# Designing a minibinder against a four-helix bundle

The target is a four-helix bundle protein from a Flavobacteriales bacterium, possibly one domain of a longer chain.

Target sequence: MPLHFDNVRKAVHAMLNDVVEQGFKHSLEFPNDSESAHKIIENANTSLTDIINFARKDNLMHNADVKQEAFRHTIKQAEKTSLKLLSEIQQMRRHQIMTKHKLKKSDLVTK

The starting binder has 66 residues: MRREYKFTPRQREEREEILAALKRIREGLKAGEPPESVFESVDRYSSKAANLLGEIARERAAEDAA

Here is the predicted structure of the unmutated complex.
């Protein structure tokens, strides 16, 4: 099935929105870890926006077969980037849950 | 032990706006809404999210230095 530039833009924007939403939700659940979430969202903004801009340049190609392969590669790159960032968010979440559990177990509450 | 960050009323309102917008964008993309306005909304709210979290991170850093 042939890919058009708008299909690439839509796919990459969806991936960006997913990473931003998950990173933002992390900062709401764990406000003290907002710096980590900020770094993830900045990485997503930079990396995925750069990918869209490269695809915009690829869209100027005259050879349809070369352009199609470039678009497929671009979507794969964006998928790899977004999945890596989503995985990092899940790792951050697991760490925060473990840290919160240890603080509760240590009985830091005073009378 | 580090006390939990307290959001100001403006920050709370902005975070609710951002969260609602990100959810609405996700649902719009699934429903096949016209892509140009959706693309603009993604760019807008991803930037708003980054700016708010950057503000919070700077305020946390200032508290730690005090």
């Amino acid at each position: 099935m042939p890919l058009h530039f708008d299909n690439v833009r839509k796919a990459v924007h969806a991936m960006l929105n997913d990473v931003v939403e998950q990173g933002f939700k992390h900062s709401l659940e764990f406000p003290n870890d907002s710096e980590s979430a900020h770094k993830i969202i900045e990485n997503a903004n930079t990396s995925l926006t750069d990918i869209i801009n490269f695809a915009r340049k690829d869209n100027l190609m005259h050879n349809a077969d070369v352009k199609q392969e470039a678009f497929r590669h671009t979507i794969k790159q964006a998928e790899k980037t977004s999945l890596k960032l989503l995985s990092e968010i899940q790792q951050m979440r697991r760490h925060q849950i473990m840290t919160k559990h240890k603080l509760k177990k240590s009985d830091l509450v005073t009378k | 032990m580090r006390r939990e960050y307290k959001f100001t009323p403006r920050q709370r309102e902005e975070r609710e706006e951002i969260l609602a917008a990100l959810k609405r964008i996700r649902e719009g993309l699934k429903a096949g809404e016209p892509p140009e306005s959706v693309f603009e909304s993604v760019d807008r709210y991803s930037s708003k999210a980054a700016n708010l979290l950057g503000e919070i991170a700077r305020e946390r850093a200032a508290e730690d230095a005090a």

The site is mostly helical. At one end, the target's R9, K10 and H13 meet the binder's F39. In the middle, the target's V20 and F24 offer a nonpolar surface, with F24 surrounded by the binder's R15, I18, L19, L22, A49, L52 and L53. The binder's second helix then runs past the target's H38, E35 and S34 to the loop residue N32.

Every structure and effect below comes from a computer's assessment of the predicted interface, not from measurement. Each variant is built on the running best, initially the starting design, and its swaps are kept only if it ranks higher.

## 1. L22→H/F39→N

Computed binding goes down sharply, and the variant has no reliable placement. In the starting binder, L22 on the first helix lies against the target's V20, E21 and F24, while F39 on the second covers R9, K10 and H13. Both replacements are more polar, so lost nonpolar contact is a plausible cause, though the blame cannot be divided.

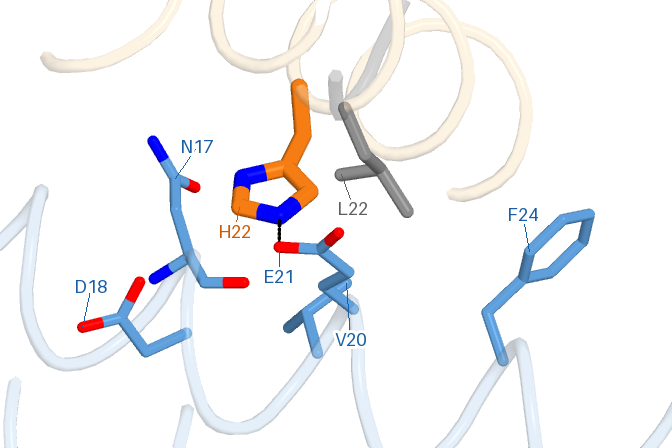
L22→H beside the target's N17, V20, E21 and F24, with the old side chain gray, the new one orange and target residues blue. These views use one predicted model apiece and draw its polar contacts as dashes; the description keeps to bonds found in a majority of the models.

## 2. A57→I/R60→W

This pair is predicted to weaken binding greatly. Late in the second helix, A57 touches the target's E35 and R60 hydrogen-bonds to its N32. The variant cannot be docked with confidence, but two bulky, hydrophobic side chains may be a poor match for this polar edge.

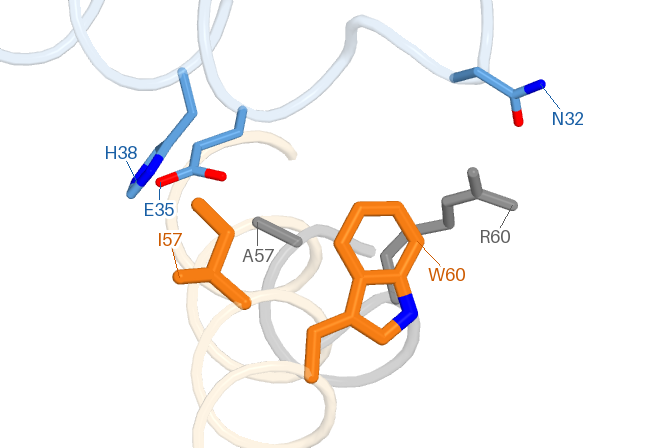
A57→I/R60→W near the target's N32, E35 and H38, with the variant laid onto the earlier pose.

## 3. L22→A/F39→P

The variant ranks lower. Alanine at 22 still reaches the target's E21 but loses V20, F24 and the backbone hydrogen bond to N17. Proline at 39 retains phenylalanine's partners, the target's R9, K10 and H13. The contacts point toward the shortened side chain at 22, although proline could also strain the helix.

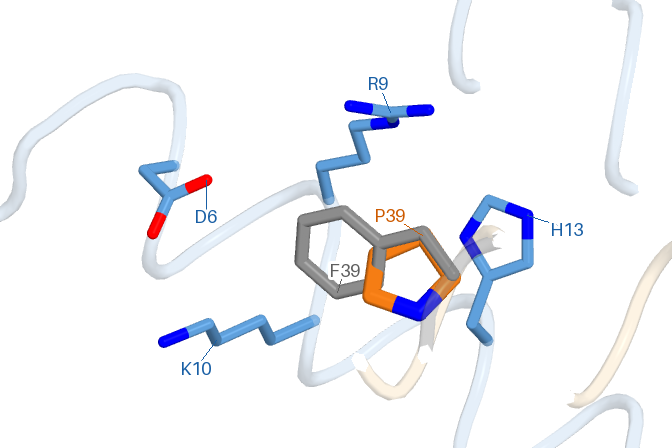
F39→P beside the target's D6, R9, K10 and H13.

## 4. R26→Y/A57→N

The variant underperforms badly in silico and adopts a different pose. R26, on the first helix, forms a salt bridge with the target's E21. Tyrosine instead rests against E21 and F24, and asparagine at 57 gives up the contact with the target's E35 without finding a stable partner. Losing the salt bridge may help dislodge the binder, even though the swap also ends a like-charge encounter with the target's K25.

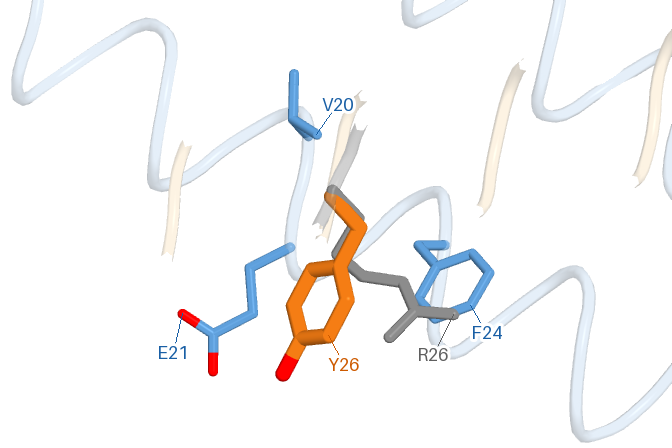
R26→Y near the target's V20, E21 and F24, with the old binder laid onto the new pose.

## 5. R3→K/L53→E

These swaps are predicted to be very harmful, leaving no dependable pose. R3, in the binder's opening loop, only grazes the target's N32, and lysine keeps its charge. L53 is the likelier culprit: it nestles among the target's F24, S27, A37 and H38, where a carboxylate would shed water with little compensation.

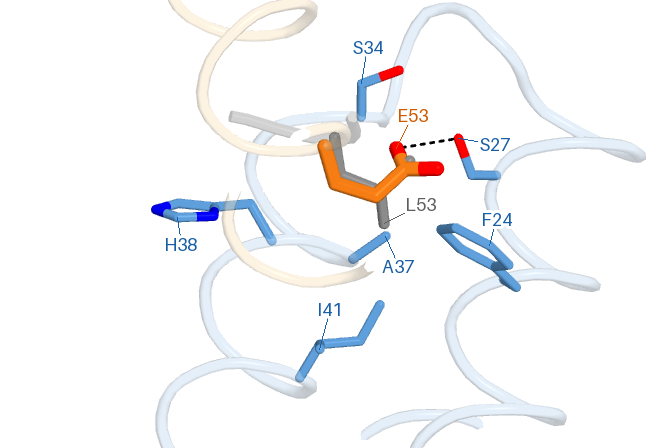
L53→E among the target's F24, S27, A37 and H38.

## 6. L19→A/V42→S

Computed binding falls steeply, and the complex becomes uncertain. The binder's L19 leans on the target's F24 and K25, while V42 meets H13, L16 and N17. Alanine shortens one side chain and serine makes the other small and polar, probably thinning the packing on both binder helices at once.

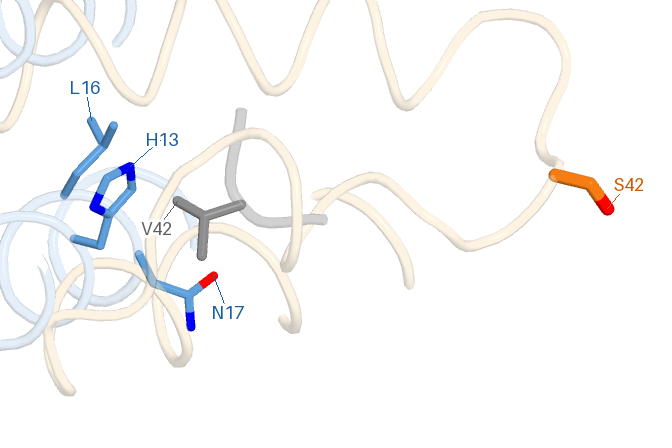
V42→S near the target's H13, L16 and N17, with the variant laid onto the earlier pose.

## 7. D43→Q/R60→Y

This variant ranks far lower, with no trustworthy binding arrangement. Both original residues make hydrogen bonds from the second helix, D43 to the target's H13 and R60 to its N32. Glutamine and tyrosine can hydrogen-bond too, but with different reach and geometry. Which swap matters is unresolved.

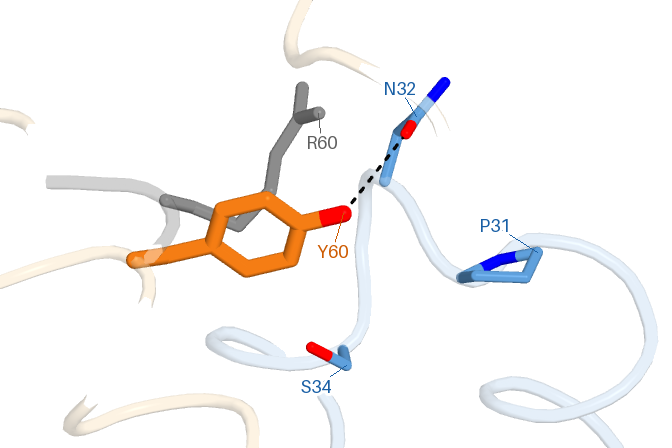
R60→Y near the target's P31, N32 and S34.

## 8. L22→Y/A49→M

A large loss of binding is predicted, and no convincing pose emerges. The binder's L22 and A49 approach the target's F24 from different helices. Enlarging both may overfill a space that is already well occupied, a reminder that a nonpolar surface still imposes limits on size.

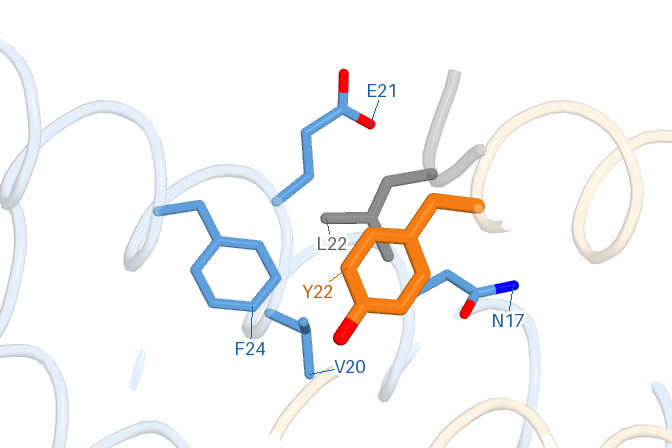
L22→Y beside the target's N17, V20, E21 and F24.

## 9. F39→H/V42→L

Computed binding goes up sharply, and this variant becomes the running best. Leucine at 42 keeps valine's partners, the target's H13, L16 and N17, and its extra carbon may fill the space more completely. Histidine at 39 only brushes the target's R9 and H13, where phenylalanine made fuller contact.

Elsewhere, the binder's Y5, L29 and P35 gain contact with the target's P31, H13 and D6, respectively. The binder's R26 is no longer close to the target's like-charged K25, and D43 loses its hydrogen bond to H13, which evidently is dispensable here. The binder seems to settle a little differently, and neither swap can be credited alone.

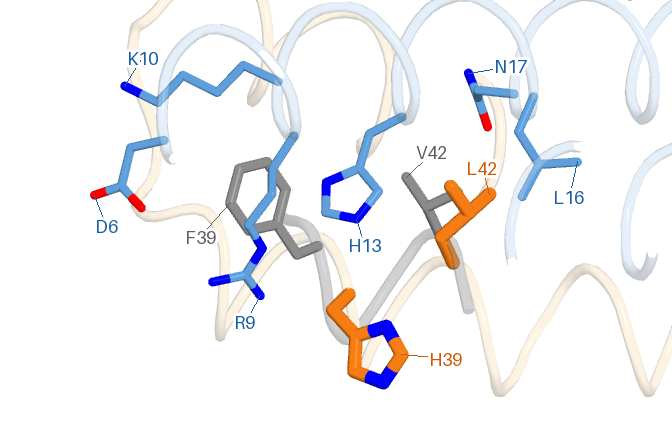
F39→H/V42→L beside the target's R9, K10, H13, L16 and N17.

## 10. I18→L/A50→Y

Against the new running best, the variant underperforms severely in silico and lacks a well-defined pose. The binder's I18 touches the target's F24, and leucine changes its shape but not its size. A50 sits close enough to the target's H38 for a backbone hydrogen bond, so crowding by the tyrosine ring is the more obvious suspect.

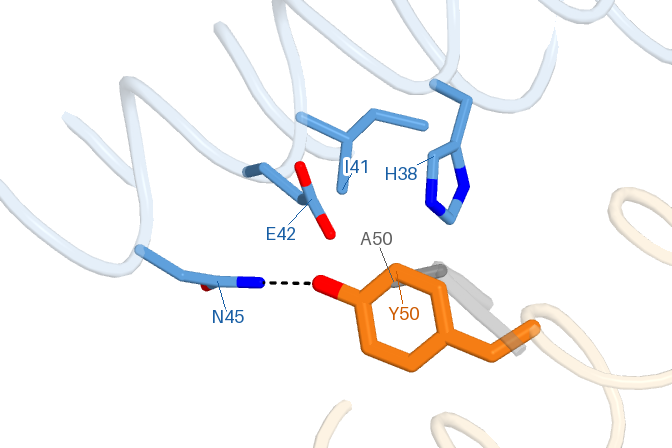
A50→Y near the target's H38, I41, E42 and N45.

## 11. R15→Q/R60→M

The pair is predicted to strengthen binding, and both swaps join the running best. Glutamine at 15 preserves arginine's contacts with the target's F24 and L28. Methionine at 60 lies along the target's N32 in place of a hydrogen bond. The binder's L29 also gains a backbone hydrogen bond to the target's K10, while P35 loses touch with that lysine.

Both swaps remove a positive charge while keeping a flexible, unbranched side chain, which may suit these uncharged partners. Their separate contributions are unknown.

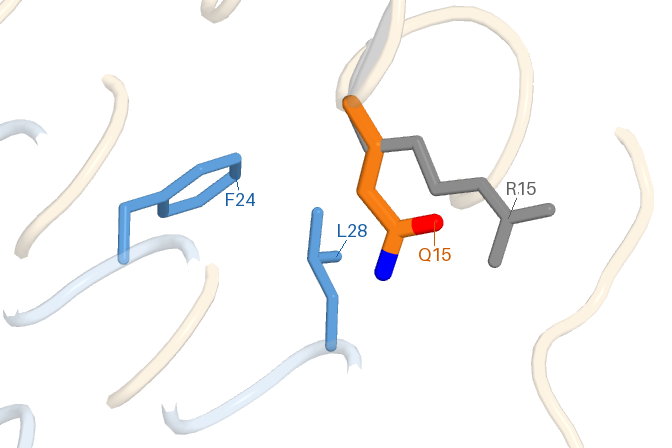
R15→Q beside the target's F24 and L28.

## 12. Q15→L/H39→I

Computed binding drops a long way. Leucine at 15 keeps the target's F24 but loses L28. Isoleucine at 39 presses against the target's H13, which histidine scarcely reached, yet the binder's L29 loses H13 and P35 loses D6 and R9. One closer contact apparently comes at the expense of its neighbours, and added hydrophobicity does not make up for it.

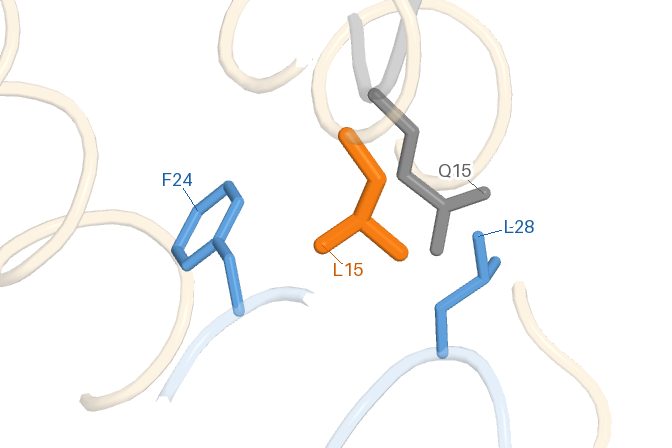
Q15→L beside the target's F24 and L28.

## 13. R26→Y/P35→A

This combination is predicted to be strongly harmful. By now the binder's R26 forms salt bridges with the target's D18 and E21, whereas tyrosine merely skims N17. At the start of the second helix, alanine trades proline's contacts with the target's D6 and R9 for K10.

The binder's H39 gains packing and a hydrogen bond with the target's H13, but V38 loses H13 and L29 loses K10. Both variants containing R26→Y fare poorly, suggesting that the charge pairing matters, though neither isolates it.

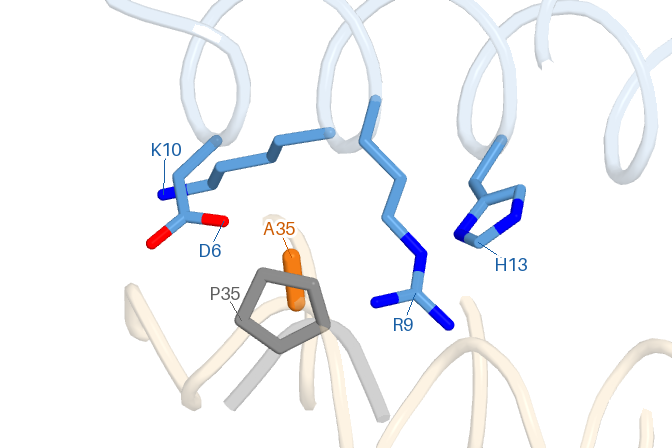
P35→A near the target's D6, R9, K10 and H13.

## 14. E4→F/I56→N

The result ranks much lower. In the binder's opening loop, E4 rests on the target's P31, while phenylalanine finds no lasting contact. At 56, asparagine replaces isoleucine's packing against the target's S34 with a hydrogen bond, and the binder's L29 loses its backbone bond to the target's K10. The new hydrogen bond may offer little net gain, since both partners could otherwise bond to water.

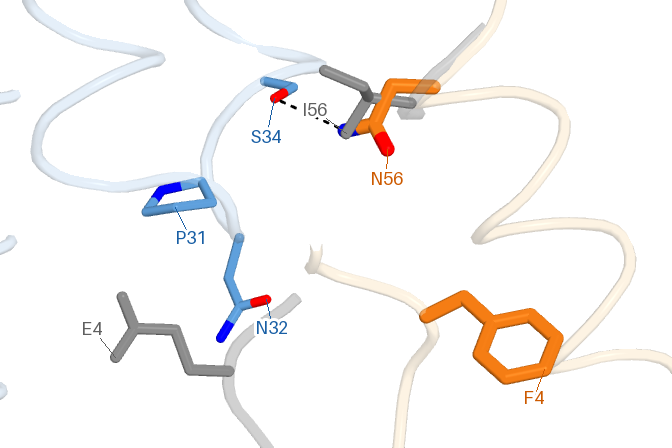
E4→F/I56→N near the target's P31, N32 and S34.

## 15. E36→S/L42→E

Predicted binding weakens drastically, and the binder's position is left in doubt. Serine cannot reproduce the salt bridge between the binder's E36 and the target's R9. Glutamate at 42 puts a charge where leucine fits against the target's H13, L16 and N17. Either change could be costly.

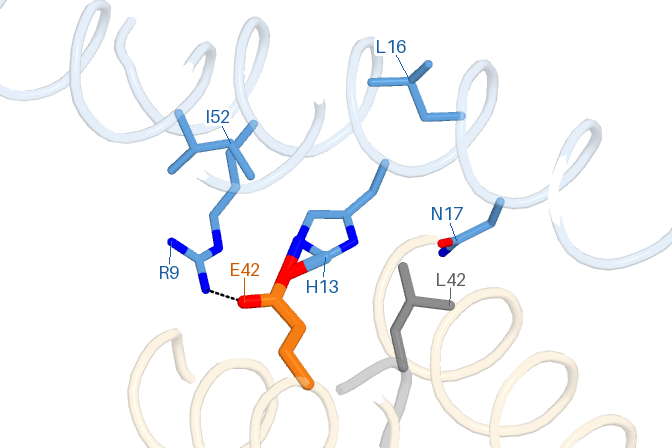
L42→E near the target's R9, H13, L16 and N17.

## 16. R2→M/A50→R

The variant falls far behind in silico, with no credible docked structure. R2, in the opening loop, has only marginal contact with the target's N32. Arginine at 50, like tyrosine earlier, puts a large side chain where the binder's helix closely approaches the target's H38. Crowding would explain both results, although each includes a second swap.

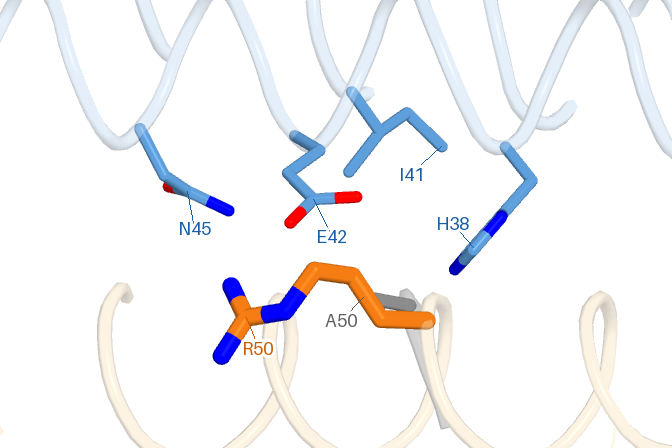
A50→R near the target's H38, I41, E42 and N45.

## What the predictions favor

The overall best is variant 11, carrying R15→Q/F39→H/V42→L/R60→M. It ranks far above the starting design and has a confidently predicted interface.

Final sequence: MRREYKFTPRQREEQEEILAALKRIREGLKAGEPPESVHESLDRYSSKAANLLGEIAREMAAEDAA

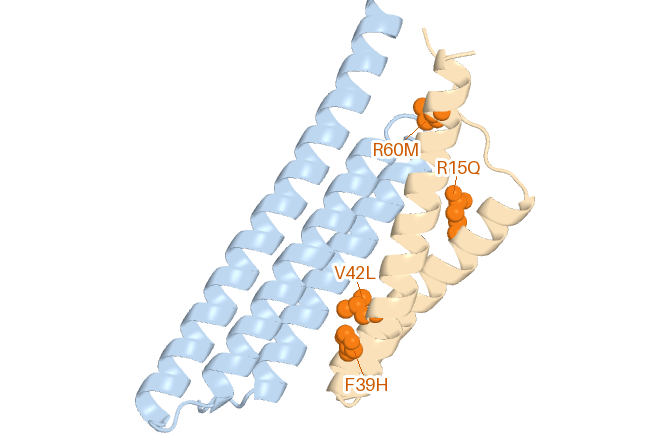
The final complex, with the target pale blue, the binder pale orange and side chains that differ from the start as orange spheres.

Because every variant changes two positions, preferences for single residues remain inferences. The predictions favor a fitted nonpolar core: the binder's I18, L19, A49, L52 and L53 around the target's F24, L22 against V20, and L42 against H13, L16 and N17. Binder position 50 appears to need a small side chain beside the target's H38.

Around that core, they favor keeping the binder's R26 opposite the target's D18 and E21, E36 opposite R9, P35 against D6 and R9, and I56 against S34. Flexible, neutral residues suit binder positions 15 and 60, and position 39 needs little direct contact when paired with L42.

The changes to avoid are polar or charged side chains at binder positions 42 and 53, shrinking L19 or L22, adding bulk at 22, 49 or 50, large aromatic rings at 60, and giving up the salt bridges.